Engineer: A tyrosine on a target helix, just past a loop, lies against the binder's second helix. The target is subunit 7 of biogenesis of lysosome-related organelles complex 1, from Mesorhabditis, with this sequence: MSQEKSSPIPSPDEVGGGSEMAAGIMAVIQPSVQLLDSQIVSTKRAQAVLAEKIQDMADLLHNLGEEPEYDLDVYTRKIDDSKRRITNAGSTLEKIHDRLSKLQREIARQVHKEKTEMTAPAPAPPKR

The starting minibinder is: MVEKEIEELIKALEESLAELEKVRKTFESSGNPFLVPLVDDAISAAKQDLSDLDELQEYLKKRRKK

Analyst: That tyrosine is target Y75. The binder's first helix follows the target from L60 to L36, and its second returns from I96 to the loop around Y70. Every structure and outcome here is computed, and none comes from an assay.

Engineer: Each step mutates the working design, the best binder so far. What's the binding verdict on L60Q?

Analyst: Unfavorable: weaker predicted binding. Binder L60, late in the second helix, grazes target L64, Y70 and L72. With glutamine the binder takes a different pose, and Q60 just brushes target I25 and M26. A polar amide probably suits the original hydrophobic patch poorly, so leucine stays.

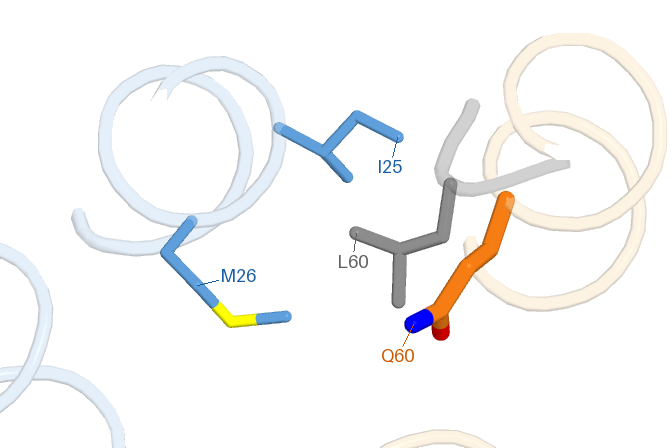
L60Q near target I25 and M26, with the old binder laid onto the new pose, the old side chain gray, the new one orange and target residues blue. Here and below, any dashes link polar atoms that lie close in one sampled model; the discussion ignores those that don't recur across predictions.

Engineer: If we introduced A42I, should we expect the binder to improve?

Analyst: Yes, improvement is expected. Binder A42, in the second helix, hardly reaches target A89, whereas isoleucine rests against A89, T92 and L93. The larger hydrophobic side chain likely fills space that alanine leaves empty. A42I joins the working design.

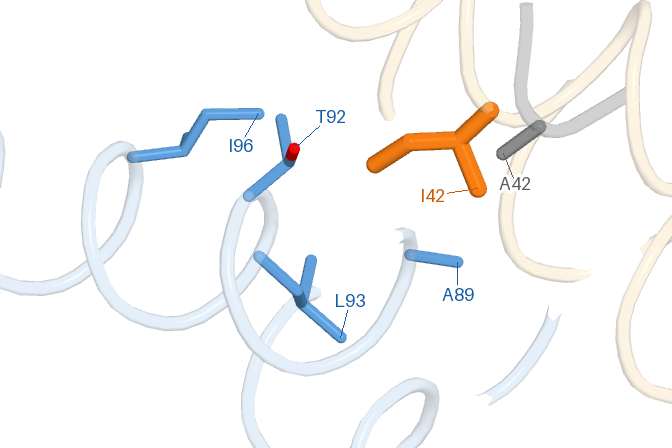
A42I with target A89, T92, L93 and I96.

Engineer: Does E19K+E55A+L56D weaken or strengthen binding?

Analyst: It weakens predicted binding sharply, and no reliable pose emerges. In the working design, E19 hydrogen-bonds to target S42, E55 forms a salt bridge with target K78, and L56 nestles against target L61, Y75 and I79. Burying aspartate there could be costly, but the mutations can't be judged separately. None is kept.

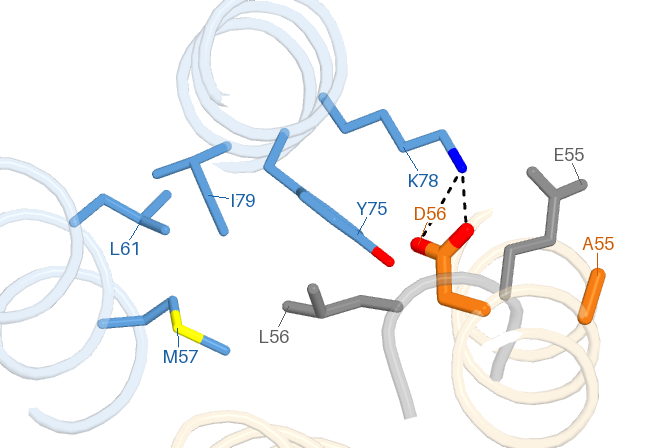
L56D and E55A with target M57, L61, Y75, K78 and I79.

Engineer: Predict the consequence of L35I for target engagement.

Analyst: Probably no change in engagement. Binder L35, early in the second helix, leans on target R99. Isoleucine keeps that contact and adds target I96, while binder F27 picks up target I40. The extra contacts bring no clear benefit, so leucine remains.

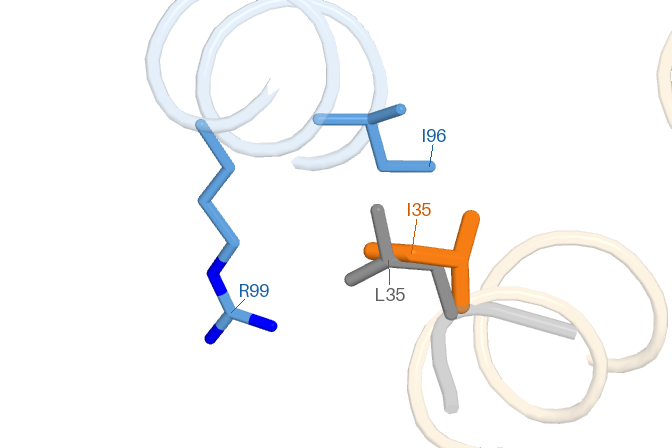
L35I with target I96 and R99.

Engineer: What's the verdict on L9I+L35D+Y59I?

Analyst: Unfavorable: much weaker predicted binding, so we leave it. I9 keeps leucine's contacts with target K53, I54 and M57, and D35 gains a salt bridge to target R99. I59 still touches target Y75, but loses the tyrosine's contact with target L72 and its hydrogen bond to the D71 backbone. That lost grip on the loop is a plausible cause, though it isn't isolated.

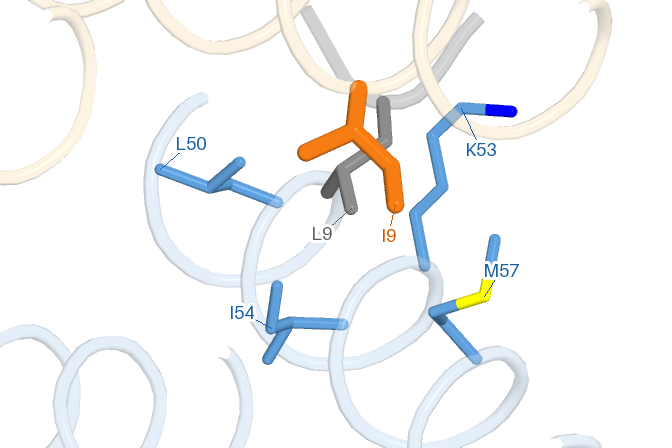
L9I with target L50, K53, I54 and M57.

Engineer: Should we expect L13F+E55M+Y59G to improve the binder?

Analyst: No, expect a steep decline. F13 adds target I86 to the existing L50 contact, and M55 lies against target K78 without the salt bridge. G59, having no side chain, gives up the target loop and scarcely meets Y75. The pose shifts too. Suspicion again falls on losing binder Y59, without proof, and the working design stands.

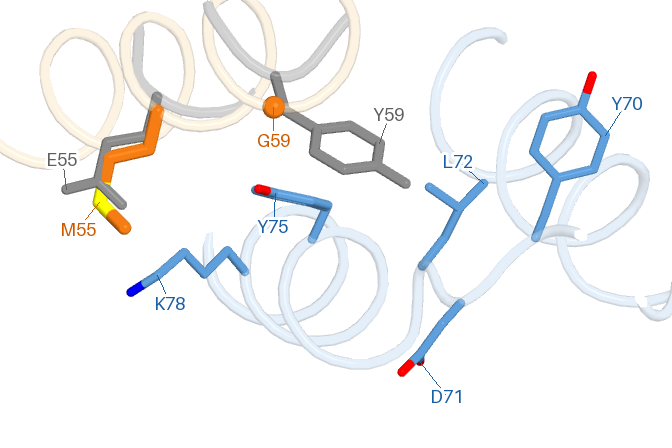
Y59G and E55M with target Y70, D71, L72, Y75 and K78.

Engineer: Does I42L+D49E+E55Y weaken or strengthen binding?

Analyst: It weakens it greatly in the prediction, leaving no trustworthy pose. The mutations reshape the side chain against target A89, T92 and L93, lengthen the acid that meets target S82 and R85, and remove the charge paired with target K78. With no new contacts to inspect, the cause stays open. We drop the set.

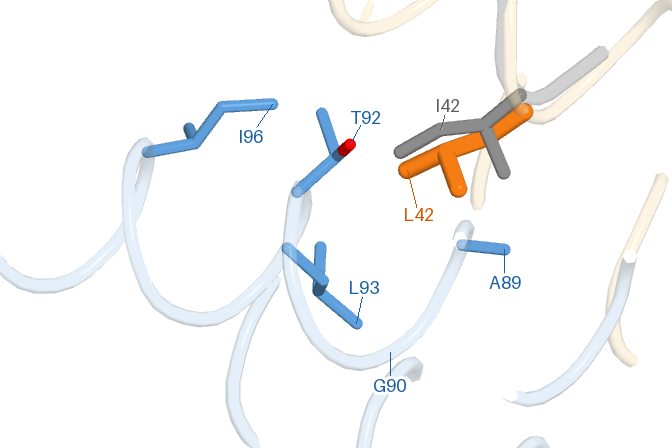
I42L with target A89, G90, T92, L93 and I96, the variant laid onto the earlier design's pose.

Engineer: What does E19H do for target engagement?

Analyst: It probably strengthens engagement. Binder E19, in the first helix, hydrogen-bonds to target S42 and touches T43. Histidine keeps the T43 contact but loses the bond, so the contacts don't explain the gain. A mostly neutral ring may suit this uncharged, polar surface better than an acid. E19H is carried forward.

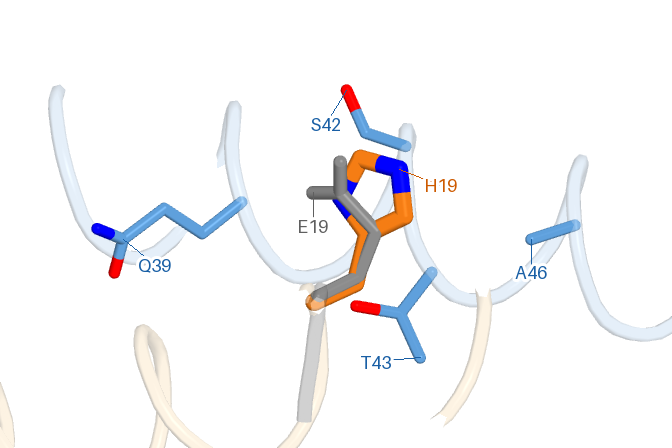
E19H with target Q39, S42, T43 and A46.

Engineer: What's the binding verdict on L20F?

Analyst: Indifferent: no real change predicted. Binder L20 sits against target T43, and the larger ring also reaches Q47 and L93. Meanwhile binder I42 loses target L93, so the ring may partly be trading one contact for another. Leucine stays.

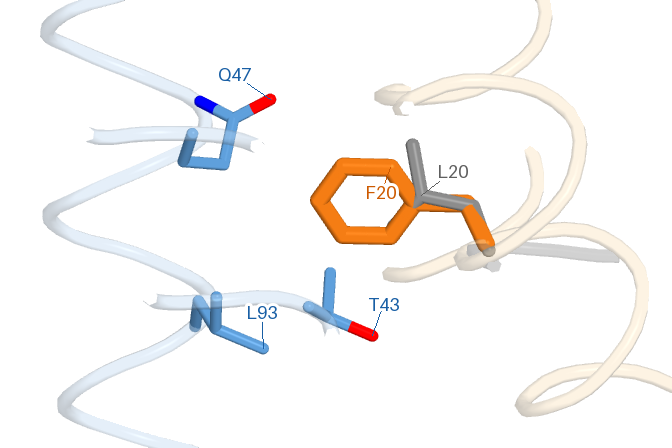
L20F with target T43, Q47 and L93.

Engineer: If we introduced R63E, should we expect an improvement?

Analyst: No, expect no meaningful change. Near the binder's end, R63 hydrogen-bonds to the backbone of target E69 and lies along Y70. Glutamate loses the bond and only skims Y70, which suggests these edge contacts contribute little. We keep arginine.

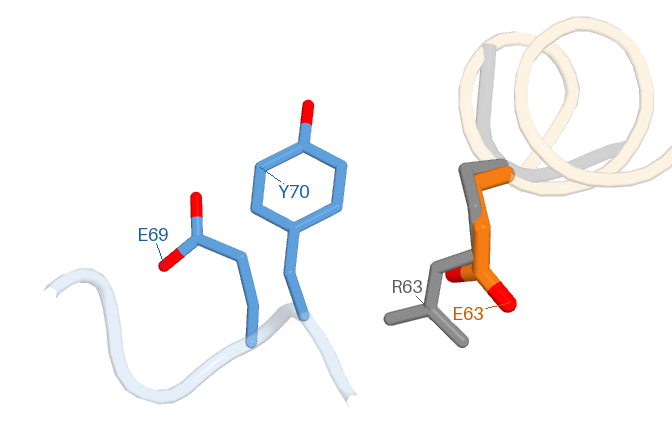
R63E with target E69 and Y70.

Engineer: Does D52W weaken or strengthen binding?

Analyst: Neither; predicted binding is steady. Binder D52 forms salt bridges with target K78 and R85. Tryptophan instead spreads over target Y75, K78 and I79, and binder E55 loses its bridge to K78. New packing may offset the lost charge pairs. It isn't adopted.

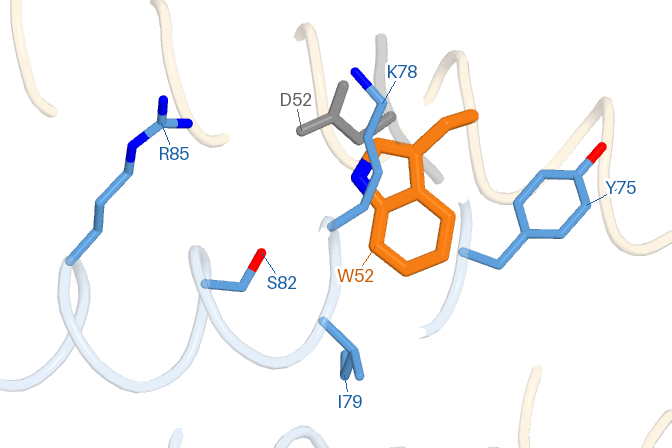
D52W with target Y75, K78, I79, S82 and R85.

Engineer: Predict the consequence of E8D.

Analyst: Probably no change in engagement. Binder E8, in the first helix, has a salt bridge to target K53, which the shorter aspartate barely reaches. Exposed charge pairs often add little because water competes for both partners. E8 remains.

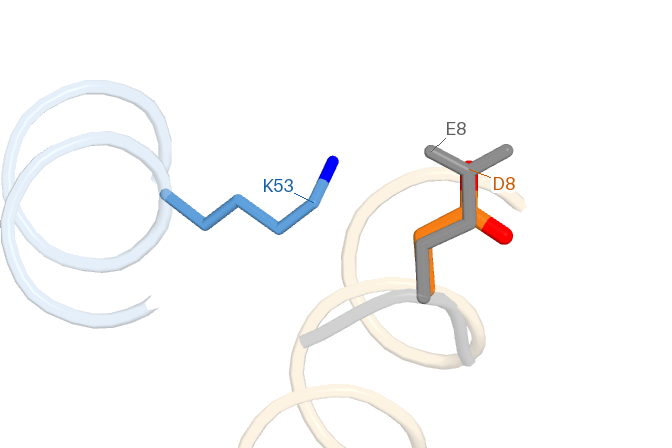
E8D with target K53.

Engineer: And the verdict on A12M?

Analyst: Unfavorable: weaker predicted binding. Binder A12 only grazes target V49, L50 and K53, while methionine presses against them. More contact doesn't account for a decline, though a long side chain might crowd the closely spaced helices. Alanine stays.

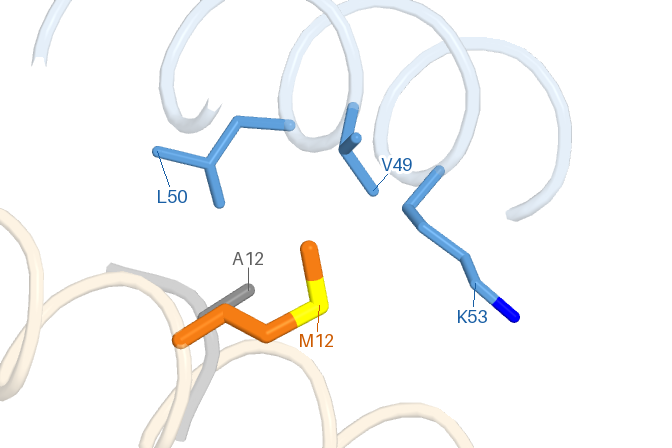
A12M with target V49, L50 and K53.

Engineer: Would you expect E8G to improve the binder?

Analyst: No, expect about the same binding. Glycine removes the salt bridge to target K53 and tends to loosen helices, yet it is tolerated. Together with E8D, this suggests the bridge is dispensable. The working design is unchanged.

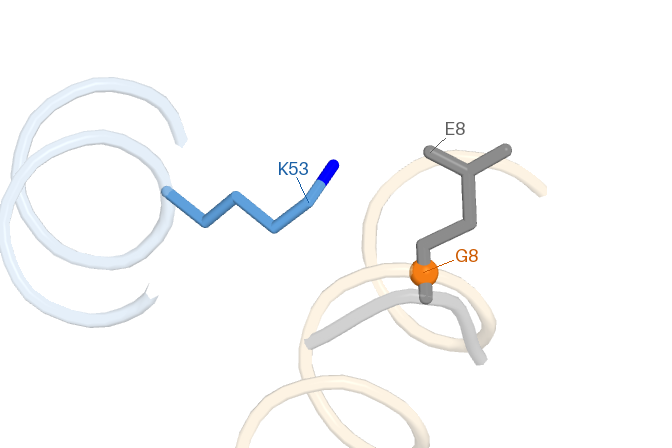
E8G with target K53.

Engineer: Does L20E+L38D+D49A weaken or strengthen binding?

Analyst: Neither; the prediction holds level. E20 trades packing on target T43 for a hydrogen bond to Q47, and D38 touches target T92 and I96 as leucine does. A49 loses the hydrogen bond to target S82 and the salt bridge to R85, but binder D52 now bonds to S82. Gains and losses may cancel, and none of the mutations is kept.

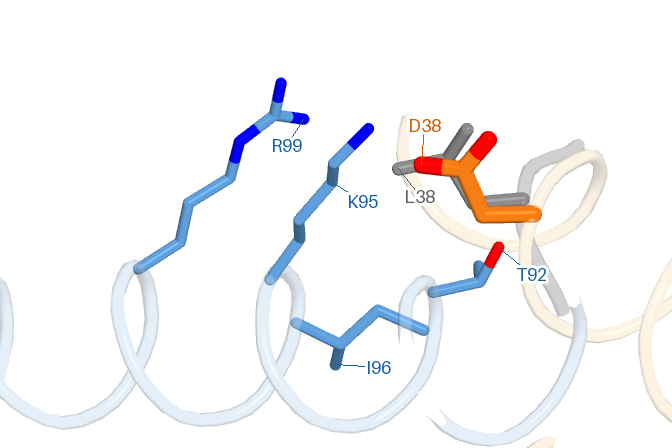
L38D with target T92, K95, I96 and R99.

Engineer: What should V39I do to engagement?

Analyst: Probably nothing of note. Binder V39, in the second helix, sits just short of target I96, and isoleucine's extra carbon closes the gap. That hydrophobic contact seems too small to matter, so valine remains.

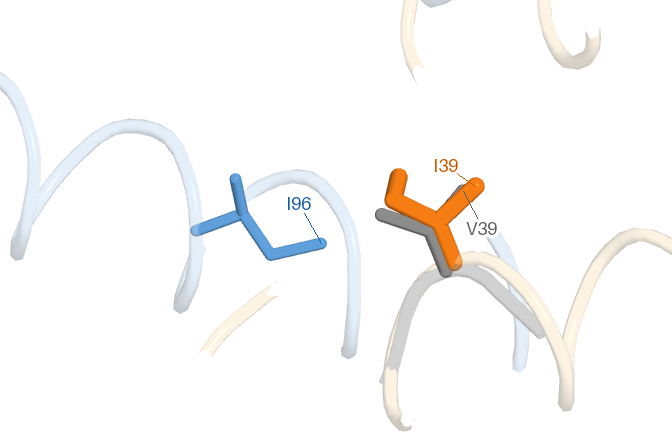
V39I with target I96.

Engineer: What's the binding verdict on L9V+L35D+L60F?

Analyst: Favorable: stronger predicted binding, and all three enter the working design. The smaller V9 keeps target K53 and M57 but lets go of I54. D35 touches target I96 and forms a salt bridge with R99. F60 settles against target L61, L64, Y70 and L72, a patch that leucine hardly touches. Filling it is an attractive explanation, consistent with glutamine's poor showing, but no mutation can take sole credit. L35D also appears in a much poorer variant, so its bridge guarantees nothing.

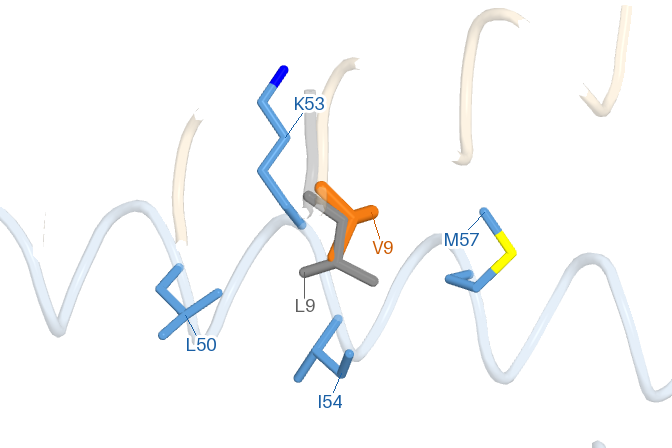
L9V with target L50, K53, I54 and M57.

Engineer: If we introduced L20F+S30M+F34K, should we expect an improvement?

Analyst: No, expect no meaningful change. F20 again extends from target T43 to Q47 and L93, and M30 lies against target S32 and L36, where serine only brushes S32. In the binder's loop, K34 loses phenylalanine's contact with target R99 and finds no stable partner. These effects may balance, and we don't keep the set.

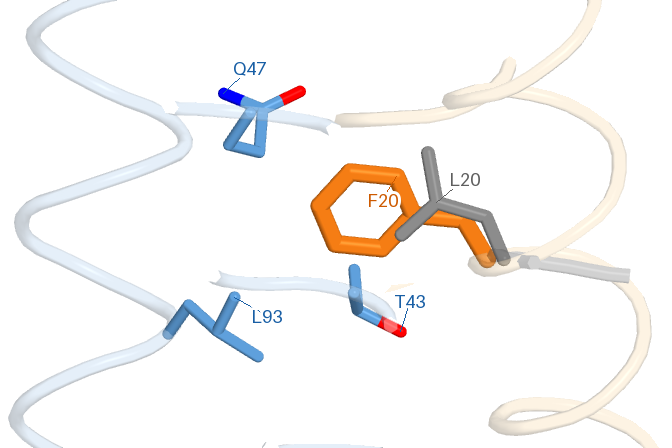
L20F with target T43, Q47 and L93.

Engineer: Which design comes out best overall?

Analyst: The one carrying L9V+E19H+L35D+A42I+L60F. Its predicted binding is far better than the starting design's, and its modelled interface is confident. The sequence is: MVEKEIEEVIKALEESLAHLEKVRKTFESSGNPFDVPLVDDIISAAKQDLSDLDELQEYFKKRRKK

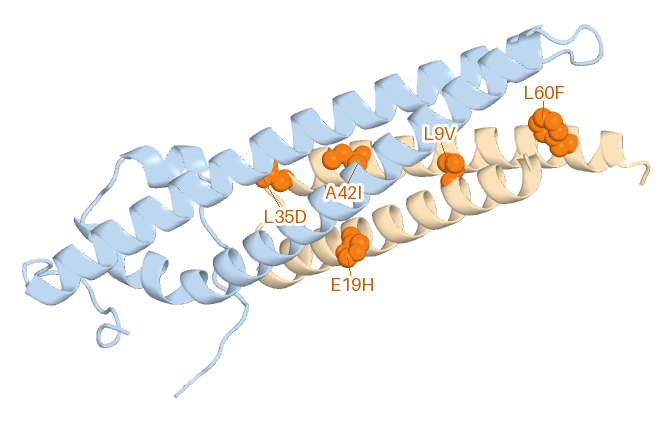
The whole final complex, with the target pale blue, the binder pale orange and side chains that differ from the start as orange spheres.

Engineer: So what does this target want from a binder?

Analyst: The predictions favor well-fitted hydrophobic packing. The clearest single gains are isoleucine at binder position 42, against target A89, T92 and L93, and histidine at 19, beside target S42 and T43. Around target L61, Y75 and the nearby loop, they favor leucine at binder 56, tyrosine at 59 and phenylalanine at 60, although that evidence comes from combined mutations. The same caution applies to valine at 9 and to aspartate at 35, facing target R99.

Binder positions 8, 20, 52 and 63 tolerate changes that bring no predicted gain. Binder E55, paired with target K78, is replaced in several very poor variants, but never alone, and D52W loses that bridge harmlessly. The predictions favor keeping position 12 small and avoiding glutamine at 60, and, less certainly, avoiding a charge at 56 or the loss of the ring at 59.